Engineer: The target is a bacterial DUF86 domain-containing protein: MPEFYYAKGRISESLGYITKEMEEFESDYSKKTWSDYQSDKKLQKLMDRTVENILTALIEICGTVLTQEGISCESYGDVLKRTGELFSFSDDEQGTLAKLAIQRNRLAHRYLNFRWQVMKFYSDNKTLIQRLVSLMLEMEVKKQEGNS

The starting design is a 93-residue minibinder: NLKEEIKFLKEFAKYFVDDDLEEIIEKAFDELMAELQEELEELEEKADEEDNGSEREKLKEQIEEVKAQIEFVDDEMEEVEERYNKYVFKQNQ

Predicted complex (target, then binder):
Amino acid sequence: MPEFYYAKGRISESLGYITKEMEEFESDYSKKTWSDYQSDKKLQKLMDRTVENILTALIEICGTVLTQEGISCESYGDVLKRTGELFSFSDDEQGTLAKLAIQRNRLAHRYLNFRWQVMKFYSDNKTLIQRLVSLMLEMEVKKQEGNS
Amino acid sequence: NLKEEIKFLKEFAKYFVDDDLEEIIEKAFDELMAELQEELEELEEKADEEDNGSEREKLKEQIEEVKAQIEFVDDEMEEVEERYNKYVFKQNQ
């Protein structure tokens, strides 16, 4: 299992970072079409970077949470799936979360048509991602209260 | 035939697991997806321009078939990618 880097006090900050990147995507890119994306390399780079930032940070936070819980994983997809399980997502939702690891990997490759499928997958499932982020924020707040 | 092409690529992938082969297989999948996306775009343009309801319904059926093929190709590529990601994940331990 890879080491998930974690700086003290950084989970809440990283969750805030994800929220801000998701707001940027919604504001700037959510209405872009395949034709817009295909024809504009600068737009491709911006949209790809934004979603990659979201998914990379999400995987790292989820891995950190699972490490704190003593849960080992077999893949980056399993990191996302097991975090969903920890927060009581349904089996179908866990499967969808696991696919985010594949989506993130596609953004590091030069395959334009699959990178566009990532944009569609993200847009279709952004509410699921937002719910996971919110639950992890709630967990962090409860930990601080429990330490008082 | 799309299903036969994908079946061949997946069987080939079972016997060769390395970075060079992974790139060849992924590029072949990307080319298949590009063809399907182009076909979808053409059908959608034809459906938008078609005034005859019976002909438009036939075009909509073709659009749904191409969308299903896109989903099938995406799902099959995910299986190839998952295998590679597990390999990379274990190397990072």

Where do they meet?

Analyst: The binder's second helix lies against the target's His109, Tyr111, Asn113 and Phe114. Its third helix passes the target's Lys99, Ile102 and Arg106 and ends near Met1, Pro2 and Cys73 through Tyr76. Every structure and binding effect here is a computational prediction, not a measurement. Each design is compared with the reference, meaning the best so far.

Engineer: Take E44K with F89W. The binder's Glu44, in helix 2, has no lasting contact, while Phe89, in helix 3, rests against the target's Met1, Pro2 and Cys73 through Tyr76. Do these substitutions make a better binder?

Analyst: Yes, by prediction, and this becomes the reference. Trp89 keeps those contacts, reaches the target's Val79 and hydrogen-bonds to its Cys73 backbone. Lys44 stays out of contact, so the larger ring probably matters more, though neither substitution is tested alone.

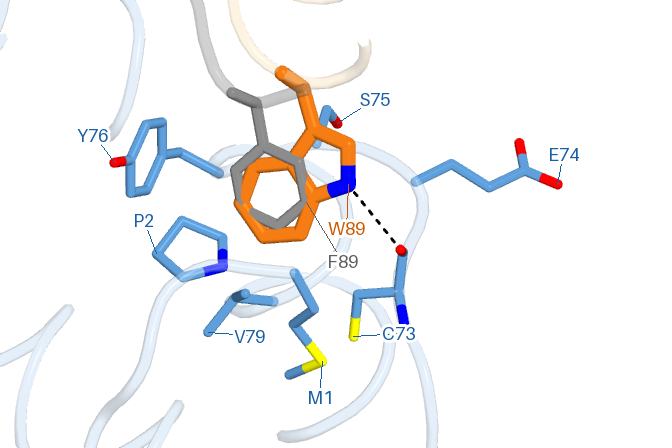
F89W beside the target's Met1, Pro2, Cys73 through Tyr76 and Val79, with the old side chain gray, the new one orange and target residues blue. Throughout, dashed lines are the polar contacts of just the one model drawn; a bond that most other predictions lack is treated as absent in the text.

Engineer: Consider E78R with Q93I. The binder's Glu78, in helix 3, touches the target's Ile102 and forms a salt bridge with Lys99. Its terminal Gln93 hydrogen-bonds to the target's Met1 backbone. Does this design gain or lose affinity?

Analyst: It loses a great deal of predicted affinity, and no reliable bound arrangement emerges. Arginine may be repelled by the target's Lys99, and isoleucine has no hydrogen-bonding side chain, but their effects cannot be separated.

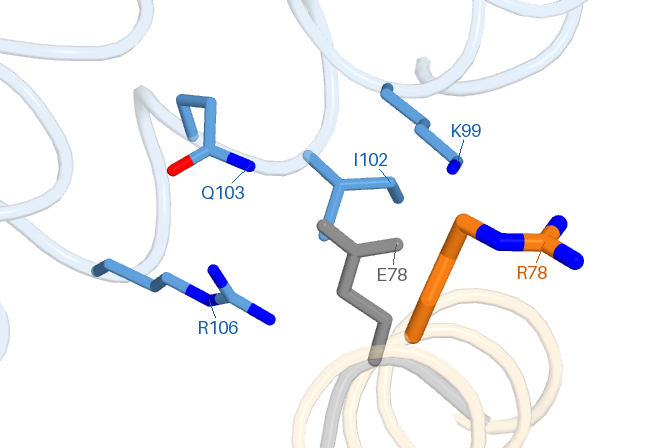
E78R with the target's Lys99, Ile102, Gln103 and Arg106.

Engineer: The binder's Glu81, in helix 3, lies against the target's Ile102 and forms a salt bridge with Arg106. Which way does E81Q shift affinity?

Analyst: Downward; predicted affinity drops. Gln81 still touches Ile102, but a hydrogen bond to Arg106 replaces the salt bridge. Glutamine is about the same size, so the lost charge is the likely cause.

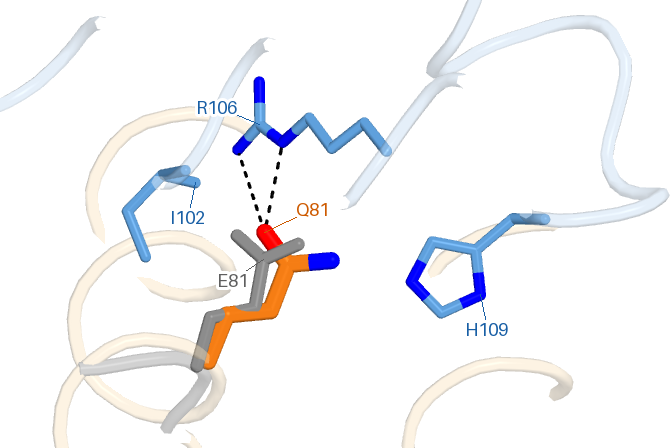
E81Q with the target's Ile102, Arg106 and His109.

Engineer: E78D with E81D shortens both of those glutamates, which pair with the target's Lys99 and Arg106 respectively. Is that a better binder?

Analyst: No, it is predicted to be worse. Both aspartates form salt bridges, but the binder's Asn85 loses its hydrogen bond to the target's Asn105, and Trp89 loses its bond to the target's Cys73. Shorter side chains may make the helix shift to reach its partners.

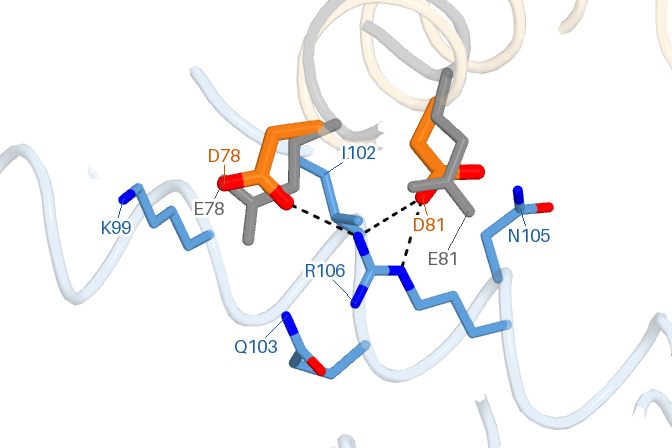
E78D and E81D with the target's Lys99, Ile102, Gln103, Asn105 and Arg106.

Engineer: What about E78D alone, at the glutamate touching the target's Lys99 and Ile102? Is affinity gained or lost?

Analyst: Predicted affinity falls sharply, and the binder finds no dependable placement. Glutamate's reach may matter as well as its charge. The contacts do not explain why shortening both acids does less harm.

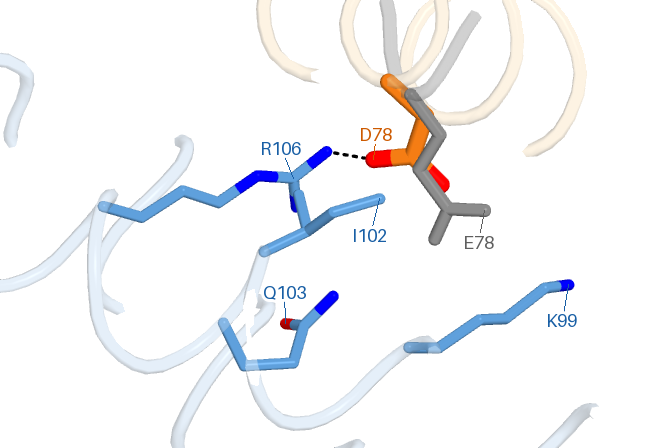
E78D with the target's Lys99, Ile102, Gln103 and Arg106.

Engineer: The binder's Asn85, in helix 3, hydrogen-bonds to the target's Asn105. In which direction does N85D move affinity?

Analyst: Upward, by prediction, so it joins the reference. Asp85 instead touches the target's Tyr76 and hydrogen-bonds to the backbone of Tyr76 and Gly77. Backbone NH groups near the start of a helix suit a carboxylate, which may explain the gain. The binder's Trp89 also reaches the target's Phe4.

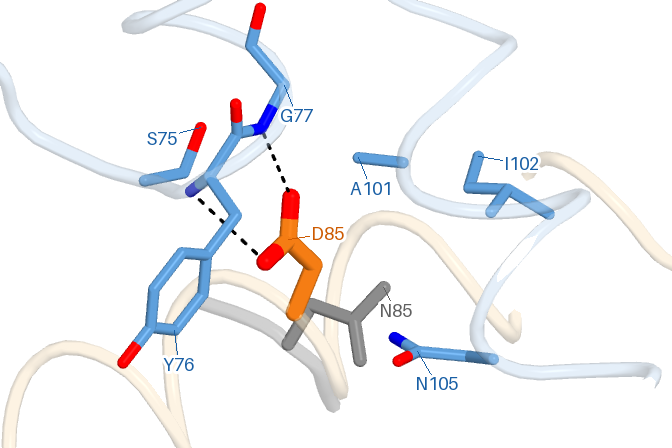
N85D with the target's Ser75, Tyr76, Gly77, Ala101, Ile102 and Asn105.

Engineer: Now E26F with M77S. The binder's Glu26, in helix 2, hydrogen-bonds to the target's His109 and touches Tyr111. Its Met77, in helix 3, leans on the target's Phe114. Does the pair improve binding?

Analyst: Yes, predicted binding improves, and both substitutions enter the reference. Phe26 lies against His109 and Tyr111, while Ser77 keeps the Phe114 contact and hydrogen-bonds to the target's Arg106. The binder's Glu81 trades its Arg106 salt bridge for a hydrogen bond to His109. Aromatic packing and the new polar bonds could both contribute.

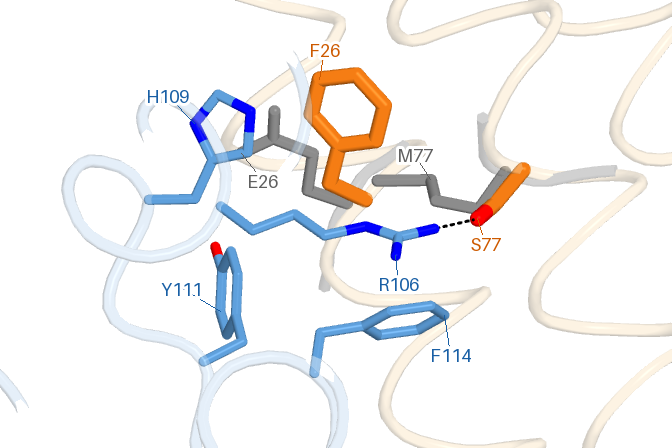
E26F and M77S with the target's Arg106, His109, Tyr111 and Phe114.

Engineer: Take E81V with Y84M. The binder's Glu81 now meets the target's Ile102 and His109, and Tyr84, a turn along, rests on the target's Asn105 and His109. Does affinity rise or fall?

Analyst: It falls steeply in the prediction. Val81 touches Ile102 and Asn105 but cannot hydrogen-bond to His109, and Met84 holds no consistent contact. The binder's Phe26 also leaves His109, so the loss may reflect weakened support around that histidine.

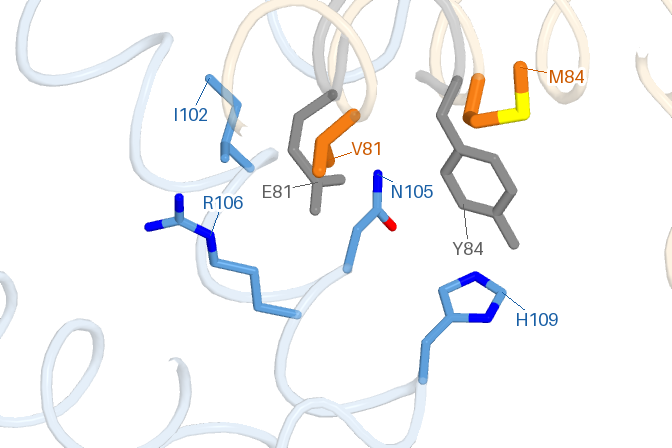
E81V and Y84M with the target's Ile102, Asn105, Arg106 and His109.

Engineer: The binder's Ala34, in helix 2, only grazes the target's Asn113, while Glu81 bonds to the target's His109. Which way does A34G with E81S shift affinity?

Analyst: Down; weaker binding is expected. Gly34 remains marginal, and Ser81 keeps only the target's Ile102. Serine is probably too short to reach His109, and glycine may also loosen the helix.

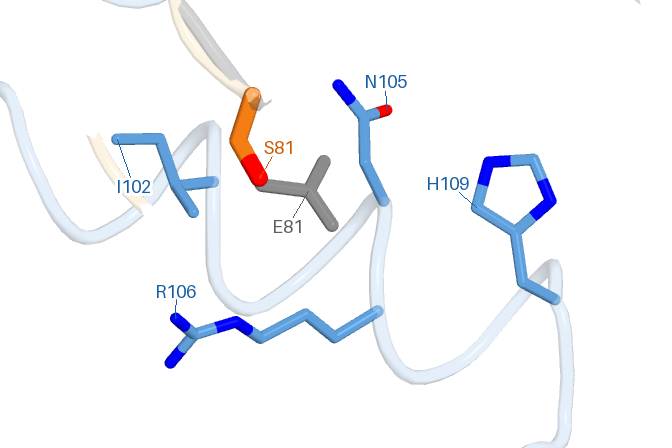
E81S with the target's Ile102, Asn105, Arg106 and His109.

Engineer: Consider S77V with Q93H. The binder's Ser77 hydrogen-bonds to the target's Arg106 and touches Phe114, and Gln93 bonds to the target's Met1 backbone. Is this a better binder?

Analyst: No, a worse one, as modelled. Val77 keeps Phe114 but has no hydroxyl for Arg106, and His93 leaves Met1 for the target's Glu3. The binder's Glu81 swings from the target's His109 back to Arg106. Either substitution could be responsible.

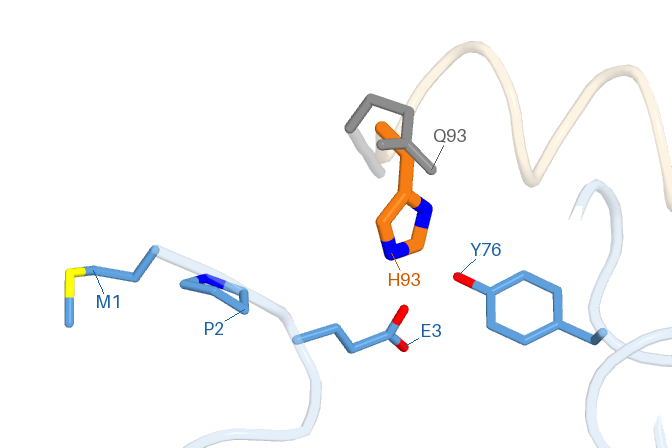
Q93H with the target's Met1, Pro2, Glu3 and Tyr76.

Engineer: The binder's Glu23, in helix 2, just brushes the target's Tyr111. Does E23D gain or lose affinity?

Analyst: Neither; predicted affinity is about the same, and the reference stands. Asp23 is equally peripheral, so its length probably matters little.

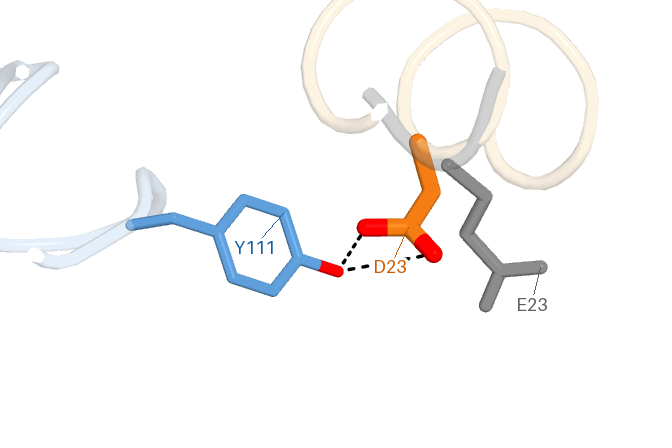
E23D with the target's Tyr111.

Engineer: E81L replaces the glutamate that touches the target's Ile102 and bonds to His109. Where does affinity go?

Analyst: Far downward, by prediction. Leu81 lies against the target's Ile102 and Arg106, but the His109 bond disappears, and the binder's Tyr84 loses that histidine too. Hydrophobic contact apparently cannot replace a long acid beside these polar residues.

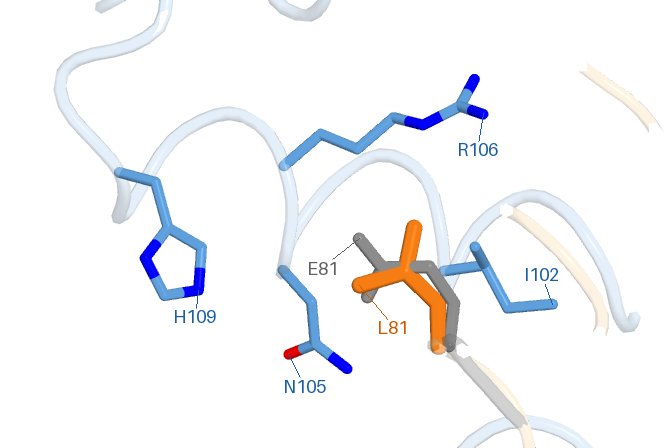
E81L with the target's Ile102, Asn105, Arg106 and His109.

Engineer: In binder helix 3, Ile70 skims the target's Gln117, and Lys86 skims the target's Glu74 and Ser75. Does I70T with K86L improve the binder?

Analyst: No, its predicted binding is weaker. Thr70 and Leu86 remain on the fringe, so the contacts offer little explanation. Losing a positive charge near the target's Glu74 is one possibility.

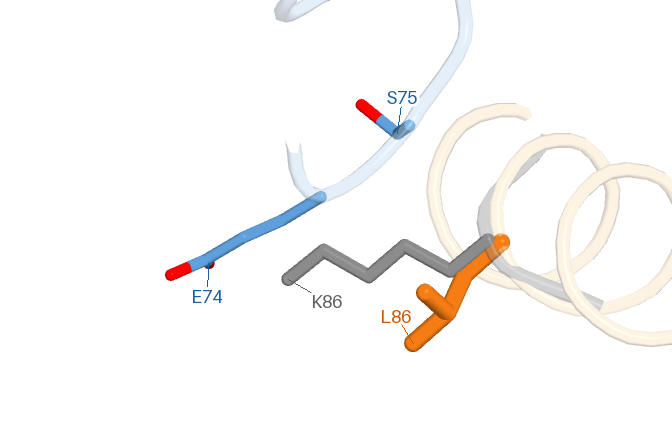
K86L with the target's Glu74 and Ser75.

Engineer: The binder's Asp74, in helix 3, holds the target's Arg106 through a salt bridge and a backbone hydrogen bond. Does D74Y gain or lose affinity?

Analyst: It loses predicted affinity. Tyr74 hydrogen-bonds to the target's Gln103 and Arg106 and touches Phe114 and Gln117, but its salt bridge is gone. The binder's Asp30 also loses Phe114, and its Met33 loses Gln117, suggesting that the ring crowds helix 2.

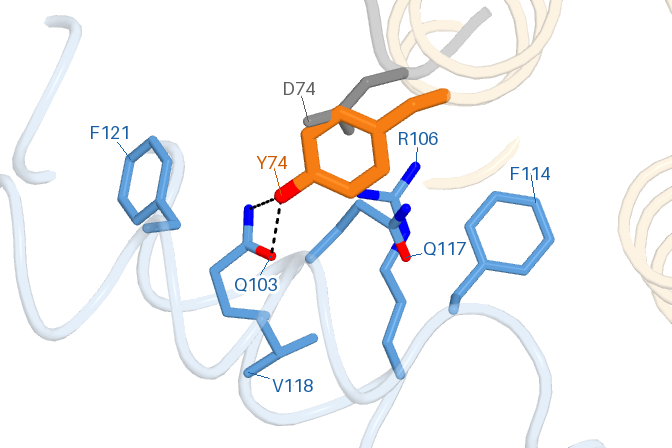
D74Y with the target's Gln103, Arg106, Phe114, Gln117, Val118 and Phe121.

Engineer: The binder's Glu82, in helix 3, has only a glancing contact with the target's Ile102. Which way does E82Q shift affinity?

Analyst: Neither way; computed affinity is essentially unchanged, and the reference stays. Gln82 is just as marginal, so charge seems dispensable here, unlike at neighboring position 81.

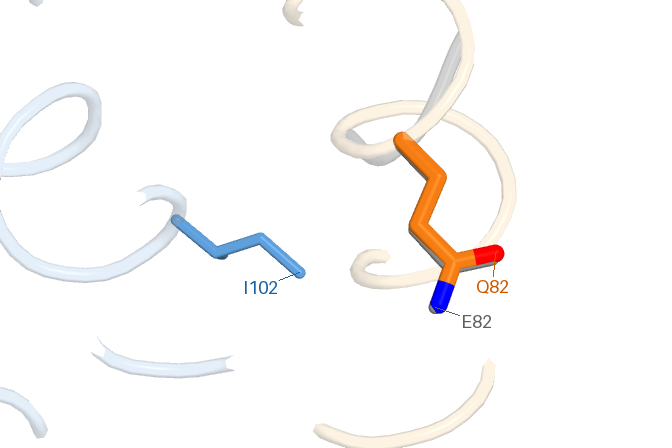
E82Q with the target's Ile102.

Engineer: Take I70L with S77G. The binder's Ile70 grazes the target's Gln117, while Ser77 meets the target's Arg106 and Phe114. Do these make a better binder?

Analyst: No, a much worse one, by prediction. Leu70 has no lasting contact, and Gly77 loses both the Arg106 hydrogen bond and Phe114. Removing that side chain and making the helix more flexible is a plausible cause, though Leu70 may contribute.

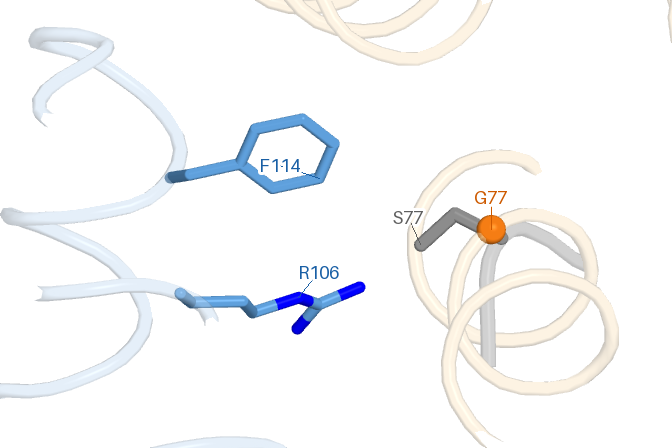
S77G with the target's Arg106 and Phe114.

Engineer: Which design is best overall?

Analyst: The one carrying E26F, E44K, M77S, N85D and F89W, which is predicted to bind far better than the start, with a confidently modelled interface: NLKEEIKFLKEFAKYFVDDDLEEIIFKAFDELMAELQEELEELKEKADEEDNGSEREKLKEQIEEVKAQIEFVDDESEEVEERYDKYVWKQNQ

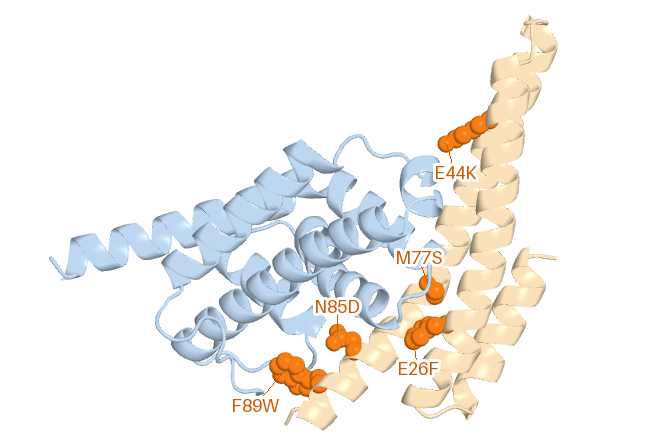
The final complex, with the target pale blue, the binder pale orange and side chains that differ from the start as orange spheres.

Engineer: So what does this target want from a binder?

Analyst: The predictions favor acids along binder helix 3: Asp74 for the target's Arg106, Glu78 for its Lys99, Glu81 for its His109 and Asp85 for its Tyr76 and Gly77 backbone. They also favor binder aromatics, with Trp89 by the target's N-terminus and Cys73 through Val79, Phe26 against its His109 and Tyr111, and Tyr84 against its Asn105 and His109. A small hydroxyl suits binder position 77, and Gln93 holds the target's Met1, although the evidence for these two and the aromatics comes from paired substitutions. The binder's Phe29, Asp30 and Met33, never varied, cover the target around Phe114.

The predictions disfavor shortening or reversing the acid at binder position 78, neutral or hydrophobic residues at 81, a bulky ring at 74 and probably glycine at 77. Peripheral positions 23 and 82 tolerate conservative substitutions.